# Designing a minibinder against glutaredoxin-1

The target was glutaredoxin-1 from Protostomia.

Target sequence: MNSKAFVDGLIKSNKVVVFSKSYCPYCHKAKAALETQNLKPGAMEWLEIENRPDCNEIQDYLQSITGGRSVPRVFINQKFFGGGDDTAAAAKNGKLAQLLKEAGAV

Starting minibinder sequence: DEVDRFWKELLRMAMKADPKHDKKLLREITKKFGEMERKVRGDPKKRARVKDLKKKMKDIMLFRAEEAAR

The two are predicted to dock like this:
């Protein structure tokens, strides 16, 4: 399965998708923000990519569709939302709650 | 241990630093890795841990650079 089909499939099939590396503090920041939101069971797919053999290919594809290959890459309602700082800011100002409600994730 | 404390300090530095001034941050991080590499060169396990942390720091600095460009 190529990285395009895999990434697109996750984004299409899940209300929230986060591509992450477990050691990255910005990923921890995104996770903490999302965990304040009482997501429905199964609403979020959280993928740690650092140990995958296709990690670089996934990051290359993410760069092509989002403009950056760094993590985290947060998708909500099939659209690229942002990284860890974007997610934390949106949790504080209420935007994250609004987007998650619109996605049916809460 | 000393490598764990080193890593926590580097993370704290990076998370507090202004992304617009990452040239200075990168120079300081590079200097600190050089110092730690020399300090642990007699310990194969610590050398391997420091080498792994350099790779992880590169990923963190990439995120910072991409955010600064937005």
């Amino acid at each position: 399965m190529n990285s395009k089909a895999f990434v697109d499939g996750l984004i299409k099939s899940n209300k929230v998708v986060v591509f992450s590396k477990s050691y990255c503090p910005y990923c921890h920041k995104a996770k903490a923000a999302l965990e304040t939101q009482n997501l429905k069971p199964g609403a979020m797919e959280w993928l740690e990519i650092e140990n995958r053999p296709d990690c670089n290919e996934i990051q290359d594809y993410l760069q092509s569709i989002t403009g950056g290959r760094s993590v985290p890459r947060v998708f909500i309602n099939q659209k690229f939302f942002g990284g860890g700082d974007d997610t934390a800011a949106a949790a504080k100002n209420g935007k994250l709650a609004q987007l998650l409600k619109e996605a049916g994730a809460v | 241990d000393e490598v764990d404390r080193f890593w926590k300090e580097l993370l704290r530095m990076a998370m507090k630093a202004d992304p617009k001034h990452d040239k200075k941050l990168l120079r300081e991080i590079t200097k600190k890795f050089g110092e730690m590499e020399r300090k642990v060169r007699g310990d194969p396990k610590k050398r391997a841990r420091v080498k792994d942390l350099k790779k992880k720091m590169k990923d963190i600095m990439l995120f910072r650079a991409e955010e600064a460009a937005r």

All structures and binding effects described here came from computed predictions, not from measurements.

## 1. Ile60Asp

The takeaway for Ile60Asp was that predicted binding deteriorated. Ile60, in the binder's third helix, had rested against the target's Pro25, and with aspartate there the binder could not be placed reliably. A proline ring offers a carboxylate no hydrogen bond, so the change probably traded a nonpolar contact for the cost of stripping water from a charge. The starting sequence remained the working design.

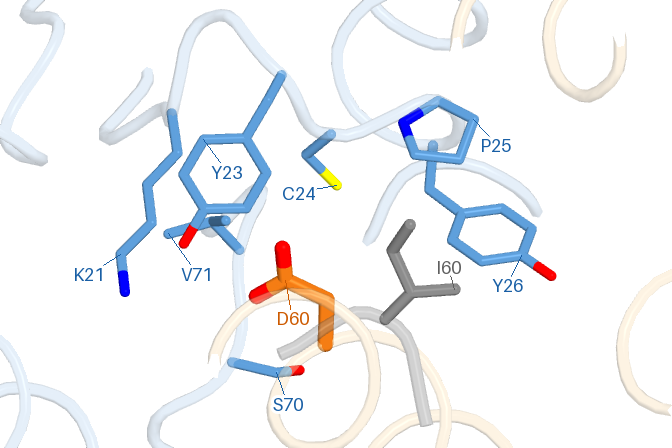
Ile60Asp near the target's Tyr23, Pro25 and Tyr26, with the old side chain in gray, the new one in orange and target residues in blue. Here and below, any dashes link polar atoms that lie close in one sampled model; the discussion ignores those that don't recur across predictions.

## 2. Met15Asp and Lys56Arg

The computed verdict on Met15Asp with Lys56Arg was that binding worsened. Met15, in the binder's first helix, had touched the target's Pro25 and Tyr26, while Lys56, in the third, lay along the target's Tyr23. The variant had no dependable binding position and was dropped. Aspartate seemed a poor partner for those rings, but its effect could not be separated from that of arginine.

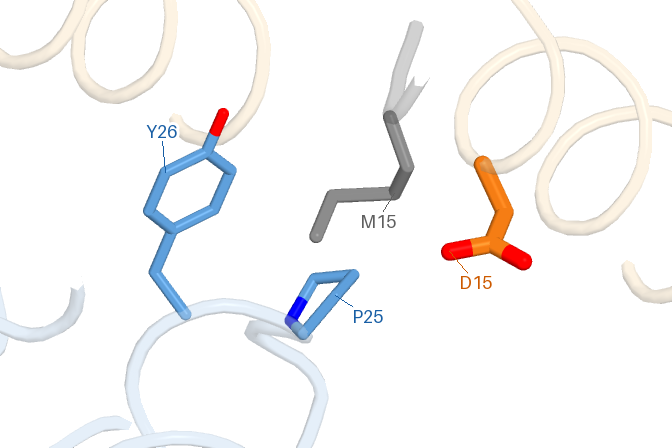
Met15Asp beside the target's Pro25 and Tyr26.

## 3. Met15Leu and Lys56Gln

Once Met15Leu and Lys56Gln were made, the binder was predicted to grip the target far more loosely than the working design did. No trustworthy complex emerged, and neither change was kept. Leucine is nonpolar like methionine, but its branched shape may have fitted the target's Pro25 and Tyr26 less well. Alternatively, the shorter, uncharged glutamine may have failed to replace lysine against the target's Tyr23.

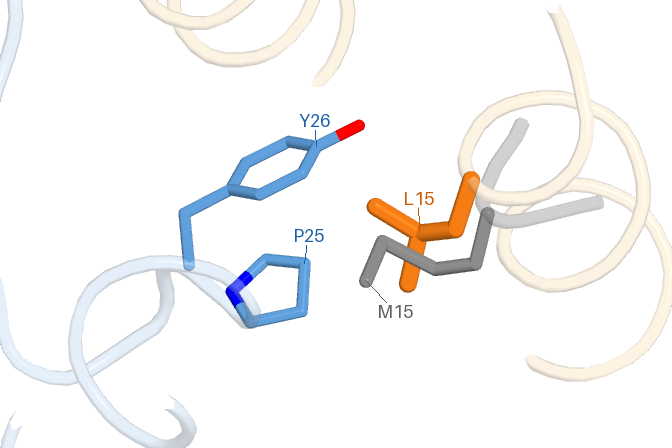
Met15Leu, overlaid on the earlier pose, beside the target's Pro25 and Tyr26.

## 4. Ile60Val

The Ile60Val variant showed essentially unchanged predicted binding. Valine, one carbon smaller, still met the target's Pro25, suggesting that this site tolerated a smaller nonpolar group. The binder shifted, however: its Phe63 left the target's Pro72, and its Arg64 lost a hydrogen bond to the target's Tyr26. The working design kept isoleucine.

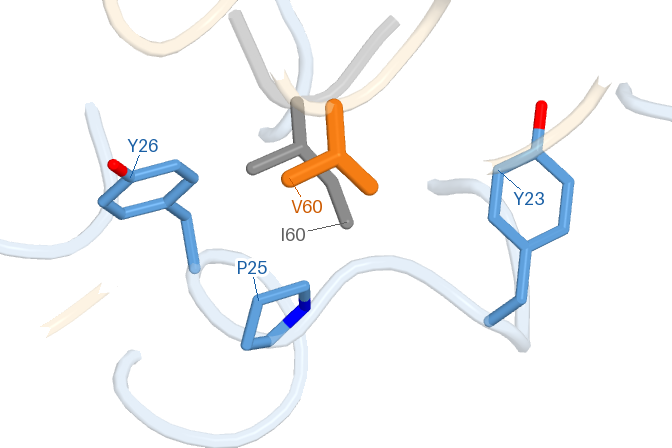
Ile60Val near the target's Tyr23, Pro25 and Tyr26.

## 5. Lys56Arg and Asp59Gln

As a result of Lys56Arg and Asp59Gln, predicted affinity decreased sharply. Asp59, in the binder's third helix, had formed a salt bridge with the target's Lys21 and a hydrogen bond with its Tyr23, the ring that the binder's Lys56 also touched. Glutamine can form hydrogen bonds but lacks the charge for a salt bridge. Either change could have explained why the variant found no convincing position, and both were discarded.

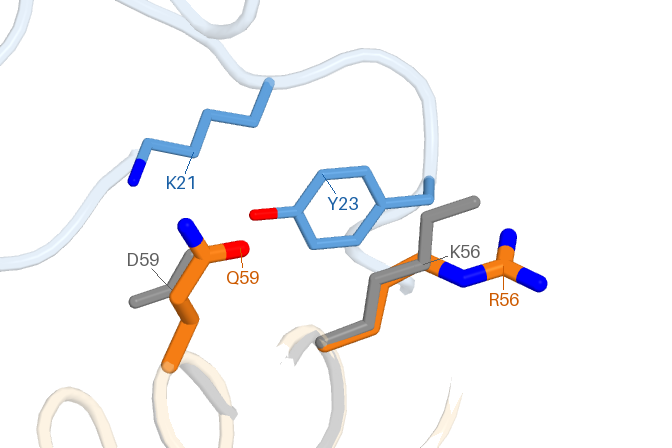
Asp59Gln and Lys56Arg, overlaid on the earlier pose, beside the target's Lys21 and Tyr23.

## 6. Leu11Asn

For Leu11Asn, the takeaway was that modelled binding improved. Leu11, in the binder's first helix, had touched the target's Pro25, and asparagine did the same without adding a hydrogen bond to the target. The contacts therefore did not explain the gain, although they showed that a polar side chain could sit here. This variant became the working design.

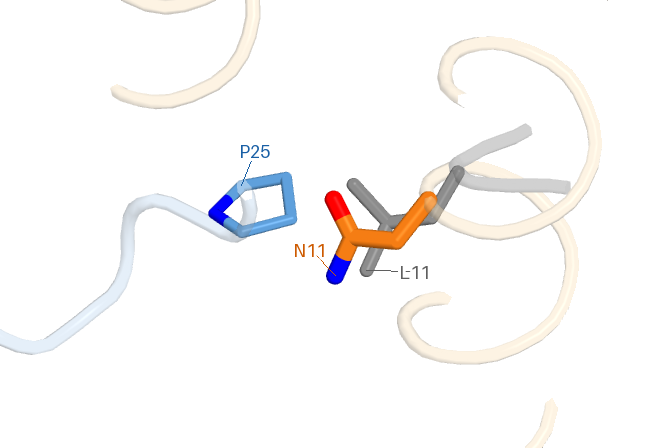
Leu11Asn beside the target's Pro25.

## 7. Asp59Ser and Glu66Arg

The verdict on Asp59Ser with Glu66Arg was much worse predicted binding. In the working design, Glu66 of the third helix lay against the target's Gly68 and Ser70, hydrogen-bonded to Ser70 and to the backbone of Arg69 and Ser70, and formed a salt bridge with Arg73. Arginine would bring a like charge toward the target's Arg73, while serine at binder position 59 could not pair ionically with the target's Lys21. Either loss was a plausible reason that no reliable complex appeared, and the pair was rejected.

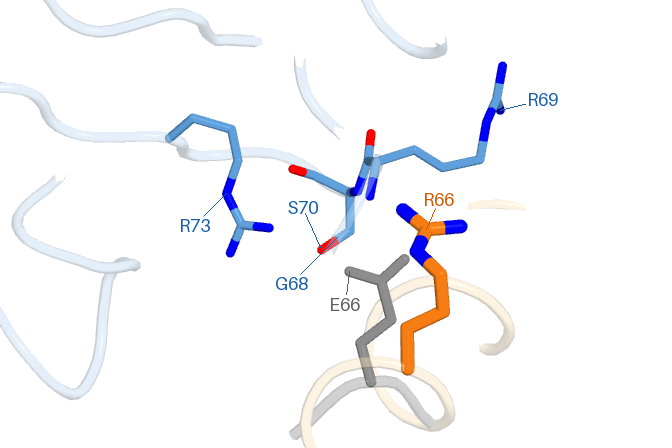
Glu66Arg, overlaid on the earlier pose, near the target's Gly68, Arg69, Ser70 and Arg73.

## 8. Ala14Pro

With Ala14Pro in place, the binder was expected to hold the target more loosely than the working design did. Alanine and proline alike only grazed the target's Tyr26, but the binder's Asn11 and Met15 lost contact with the target's Pro25, and its Leu62 with the target's Arg69. Proline lacks the backbone NH that a helix uses for hydrogen bonding, so it probably distorted the first helix. The change was not kept.

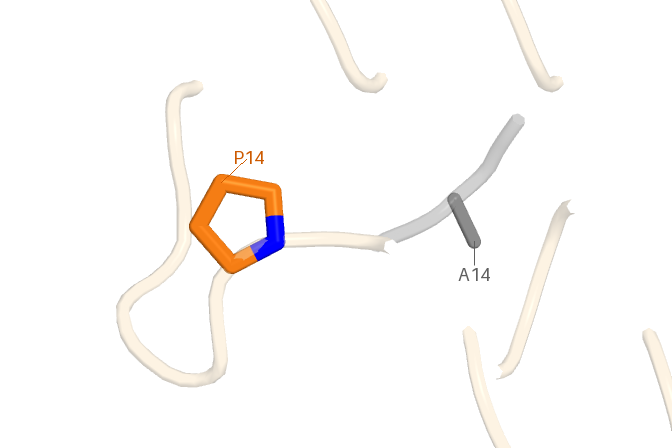
Ala14Pro, with the old binder overlaid on the new pose and no target residue close enough to draw.

## 9. Glu66Gln and Arg70Trp

The variant combining Glu66Gln and Arg70Trp showed about the same computed binding. Neither new residue kept a steady hold on the target, so the network around the binder's Glu66 disappeared, as did the salt bridge from its terminal Arg70 to the target's Asp86.

The binder also moved. Its Ile60 gained the target's Tyr23 and Cys24, its Phe63 exchanged the target's Tyr26 for Arg69, and its Leu62 left the target's Arg69 and Ser70. The new contacts may have offset the losses, but the working design stayed as it was.

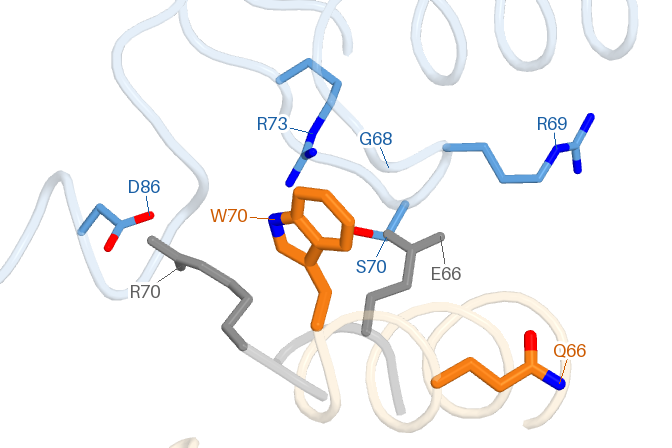
Glu66Gln and Arg70Trp near the target's Arg69, Ser70, Arg73 and Asp86.

## 10. Ile60Phe and Glu66Gln

Following Ile60Phe and Glu66Gln, predicted affinity fell steeply. The binder's Ile60 had fitted against the target's Pro25 and Tyr26, where a phenyl ring may have been too bulky. Glutamine also removed the charge facing the target's Arg73, and this time no credible alternative position appeared. The blame could not be divided, and neither change was retained.

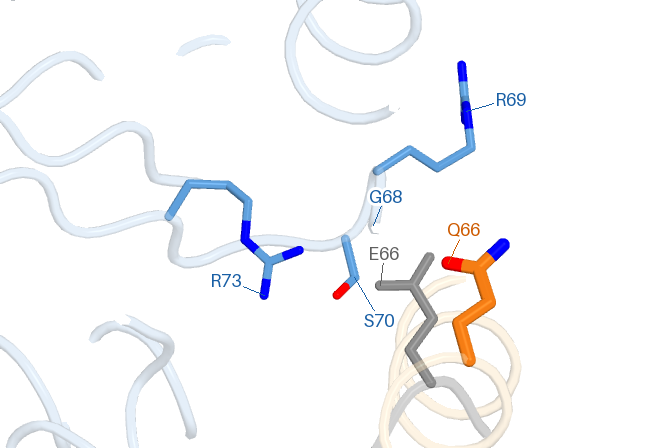
Glu66Gln, overlaid on the earlier pose, near the target's Gly68, Arg69, Ser70 and Arg73.

## 11. Phe63Tyr and Glu66Gln

The takeaway for Phe63Tyr with Glu66Gln was a large deterioration in predicted binding. The ring of Phe63, in the binder's third helix, had sat among the target's Tyr26, Ser70, Val71 and Pro72. Tyrosine's added hydroxyl might have crowded that site, but the loss of the binder's Glu66 could equally have left the complex so uncertain. The variant was set aside.

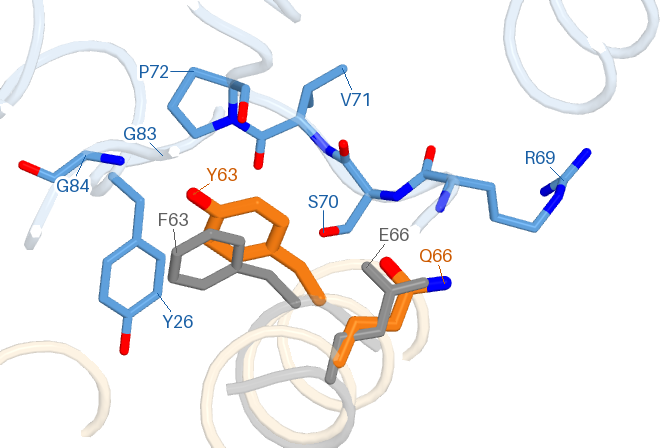
Phe63Tyr and Glu66Gln, overlaid on the earlier pose, near the target's Tyr26, Ser70, Val71 and Pro72.

## 12. Asp59Lys

The modelled verdict on Asp59Lys was that binding worsened greatly. The binder's aspartate had engaged the target's Lys21 and Tyr23, whereas the lysine variant could not be positioned with any assurance. This single change replaced an opposite charge with a like one, supporting the inference that the target's Lys21 favored an acidic partner. Aspartate stayed in the working design.

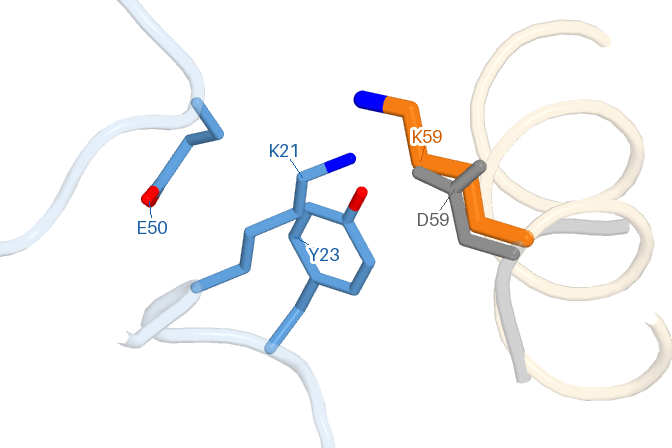
Asp59Lys, overlaid on the earlier pose, near the target's Lys21, Tyr23 and Glu50.

## 13. Ala14Val and Ile60Val

Once Ala14Val and Ile60Val were made, the binder was predicted to grip far more tightly than the working design did. Where the binder's Ala14 had only brushed the target's Tyr26, the larger valine made a proper nonpolar contact. Val60 preserved isoleucine's contacts with the target's Pro25 and Tyr26.

Ile60Val alone had been neutral in variant 4, which pointed toward Val14. That comparison predated the binder's Asn11, however, so a joint effect remained possible. Both valines entered the working design.

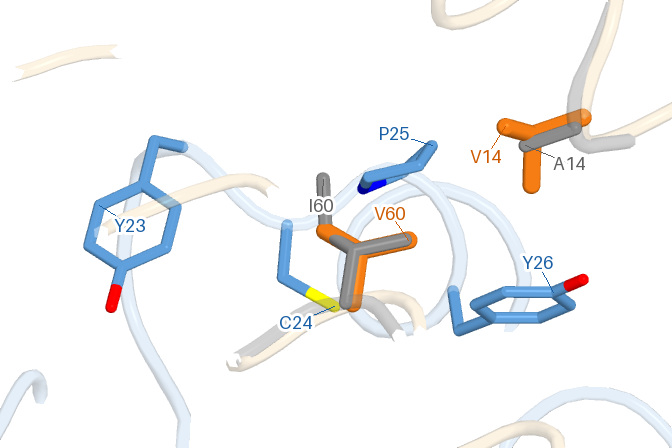
Ile60Val and Ala14Val near the target's Tyr23, Cys24, Pro25 and Tyr26.

## 14. Glu66Gln and Glu67Gln

The Glu66Gln and Glu67Gln variant showed much poorer predicted binding. The binder's Glu67 had sat near the target's Asp86, so neutralizing it could have relieved a repulsion. Any such benefit was apparently outweighed, perhaps by losing the binder's Glu66 salt bridge to the target's Arg73. No well-defined complex was found, and both glutamates were kept.

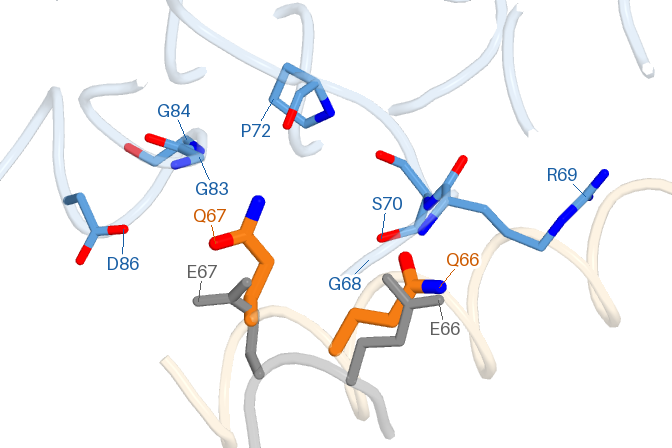
Glu66Gln and Glu67Gln, overlaid on the earlier pose, near the target's Arg69, Ser70, Gly84 and Asp86.

## 15. Lys56Arg

As a result of Lys56Arg alone, computed affinity dropped sharply. Arginine kept the positive charge and still lay against the target's Tyr23, but the binder's Val60 lost the target's Tyr26, and its Phe63 lost the target's Gly83. The broader guanidinium group may have altered how the third helix sat. Lysine was retained, and the result suggested that arginine had also contributed to the losses in variants 2 and 5.

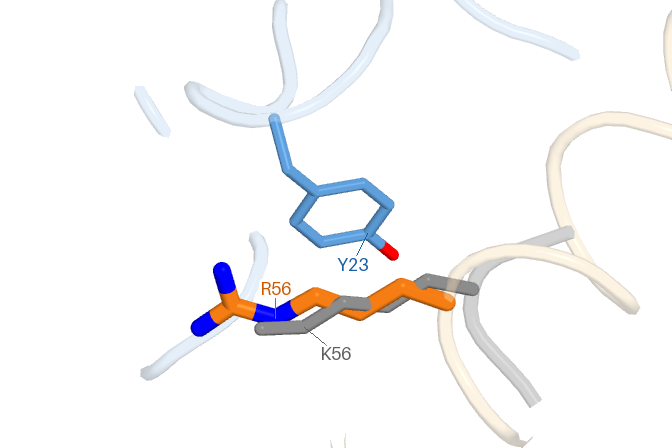
Lys56Arg beside the target's Tyr23.

## 16. Lys56Phe

The takeaway for Lys56Phe was weaker predicted binding. Phenylalanine maintained contact with the target's Tyr23, but the binder's Val14 came away from the target's Tyr26. As with arginine, preserving the local contact was not enough, perhaps because lysine's slender, flexible chain fitted better than a broad, flat group. The working design was unchanged.

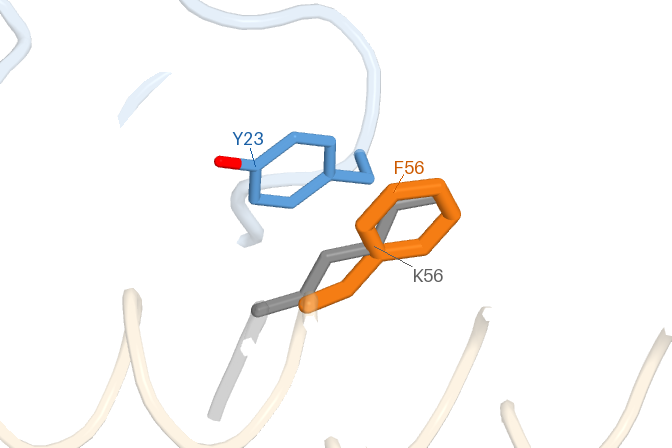
Lys56Phe beside the target's Tyr23.

## 17. Phe63Ser and Arg64Ala

The verdict on Phe63Ser with Arg64Ala was greatly improved predicted binding. Serine gave up phenylalanine's nonpolar contacts with the target's Ser70, Val71, Pro72 and Gly83, but still touched Tyr26 and gained a hydrogen bond to the backbone of Val71. Alanine also stayed against the target's Tyr26, without arginine's hydrogen bond.

The binder's Glu67 now met the target's Tyr26 and Gly83 and hydrogen-bonded to the backbone of Gly84, while the binder's Val14 and Val60 lost their contact with Tyr26. Removing two large side chains plausibly let this part of the third helix settle closer to the target's backbone. Neither change was tested alone, and both joined the working design.

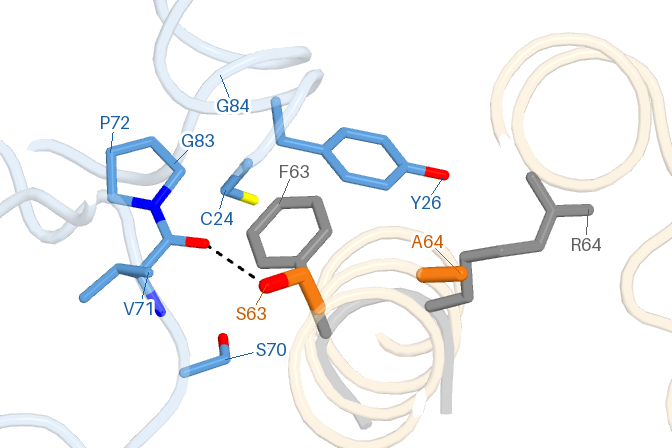
Phe63Ser and Arg64Ala near the target's Tyr26, Val71, Pro72, Gly83 and Gly84.

## 18. Asp18Lys and Gly42Arg

With Asp18Lys and Gly42Arg made, the binder was expected to grip about as tightly as the working design did. Both positions lay in binder loops and had no lasting contact with the target before or after. Positive charge added away from the interface appeared to matter little, and the changes were not carried forward.

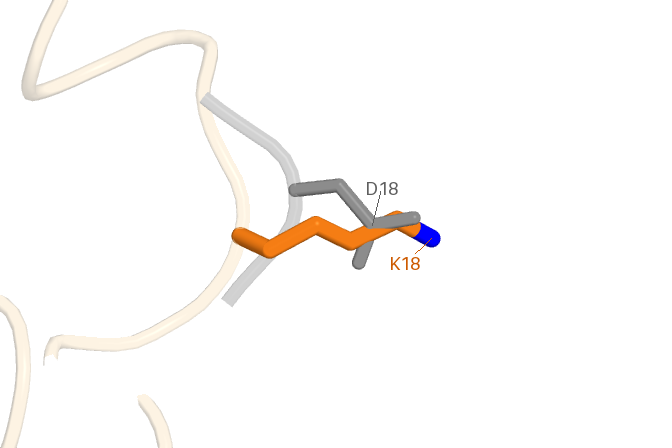
Asp18Lys, with no target residue close enough to draw.

## 19. Asn11Leu and Val60Ile

The variant with Asn11Leu and Val60Ile showed little difference in predicted binding. Both restored residues still touched the target's Pro25, Ile60 also reached the target's Tyr23, and the binder's Glu67 no longer lay close to the target's Asp86. Either the two changes offset each other, or the earlier advantage of Asn11 depended on its surroundings. The working design kept Asn11 and Val60.

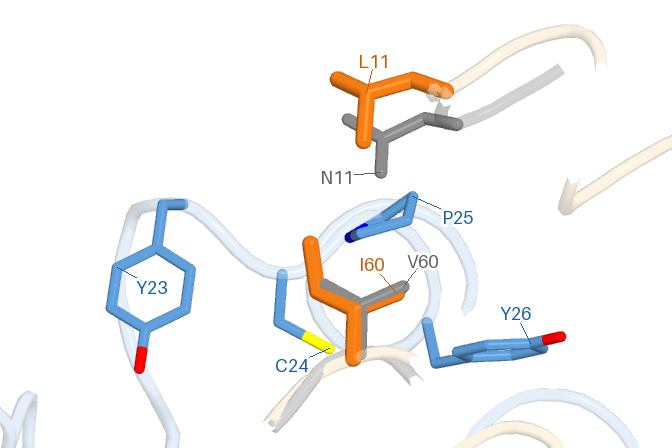
Val60Ile and Asn11Leu near the target's Tyr23, Cys24, Pro25 and Tyr26.

## The final design

The best design was variant 17, carrying Leu11Asn, Ala14Val, Ile60Val, Phe63Ser and Arg64Ala. It had a confidently modelled interface and was predicted to bind far better than the start.

Final sequence: DEVDRFWKELNRMVMKADPKHDKKLLREITKKFGEMERKVRGDPKKRARVKDLKKKMKDVMLSAAEEAAR

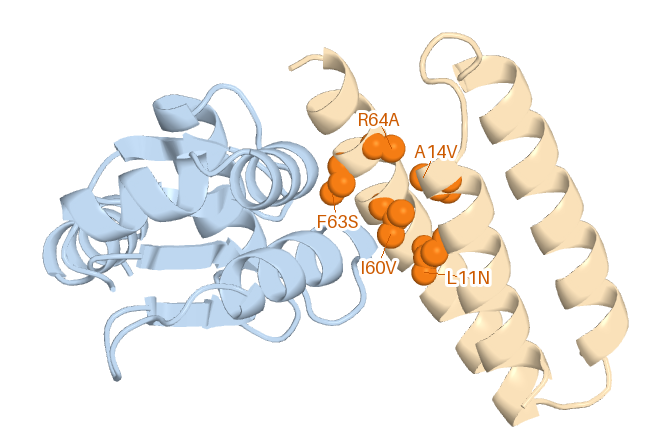
The final complex, with the target in pale blue, the binder in pale orange and side chains that differ from the start as orange spheres.

## What the predictions favored

The binder's third helix carried most of the interface. The predictions favored an acid at position 59, for the target's Lys21 and Tyr23, and glutamate at 66, for the target's Ser70, the neighboring backbone and Arg73. Glu66 was never changed alone, but its loss was tolerated only once, when the binder shifted. Nearby, the binder's Leu62 covered the target's Arg69 and Ser70, and its Arg70 paired with the target's Asp86.

The target's Tyr23, Pro25 and Tyr26 mostly favored nonpolar contact of the right shape: the carbon chain of Lys56, valine or isoleucine at 60, and Met15 from the binder's first helix, supported by Trp7. Binder position 11 accepted asparagine or leucine. Valine at 14 arrived with a large predicted gain, although its contact did not persist. At binder positions 63 and 64, the small pair of serine and alanine was preferred, with Ser63 and Glu67 hydrogen-bonding to the target's backbone even though Glu67 remained near the target's Asp85 and Asp86.

The clearest things to avoid in the binder were aspartate at 60, lysine at 59, arginine or phenylalanine at 56, and proline at 14. Overall, the predictions favored acids facing the target's Lys21 and Arg73, with compact side chains in the middle of the interface.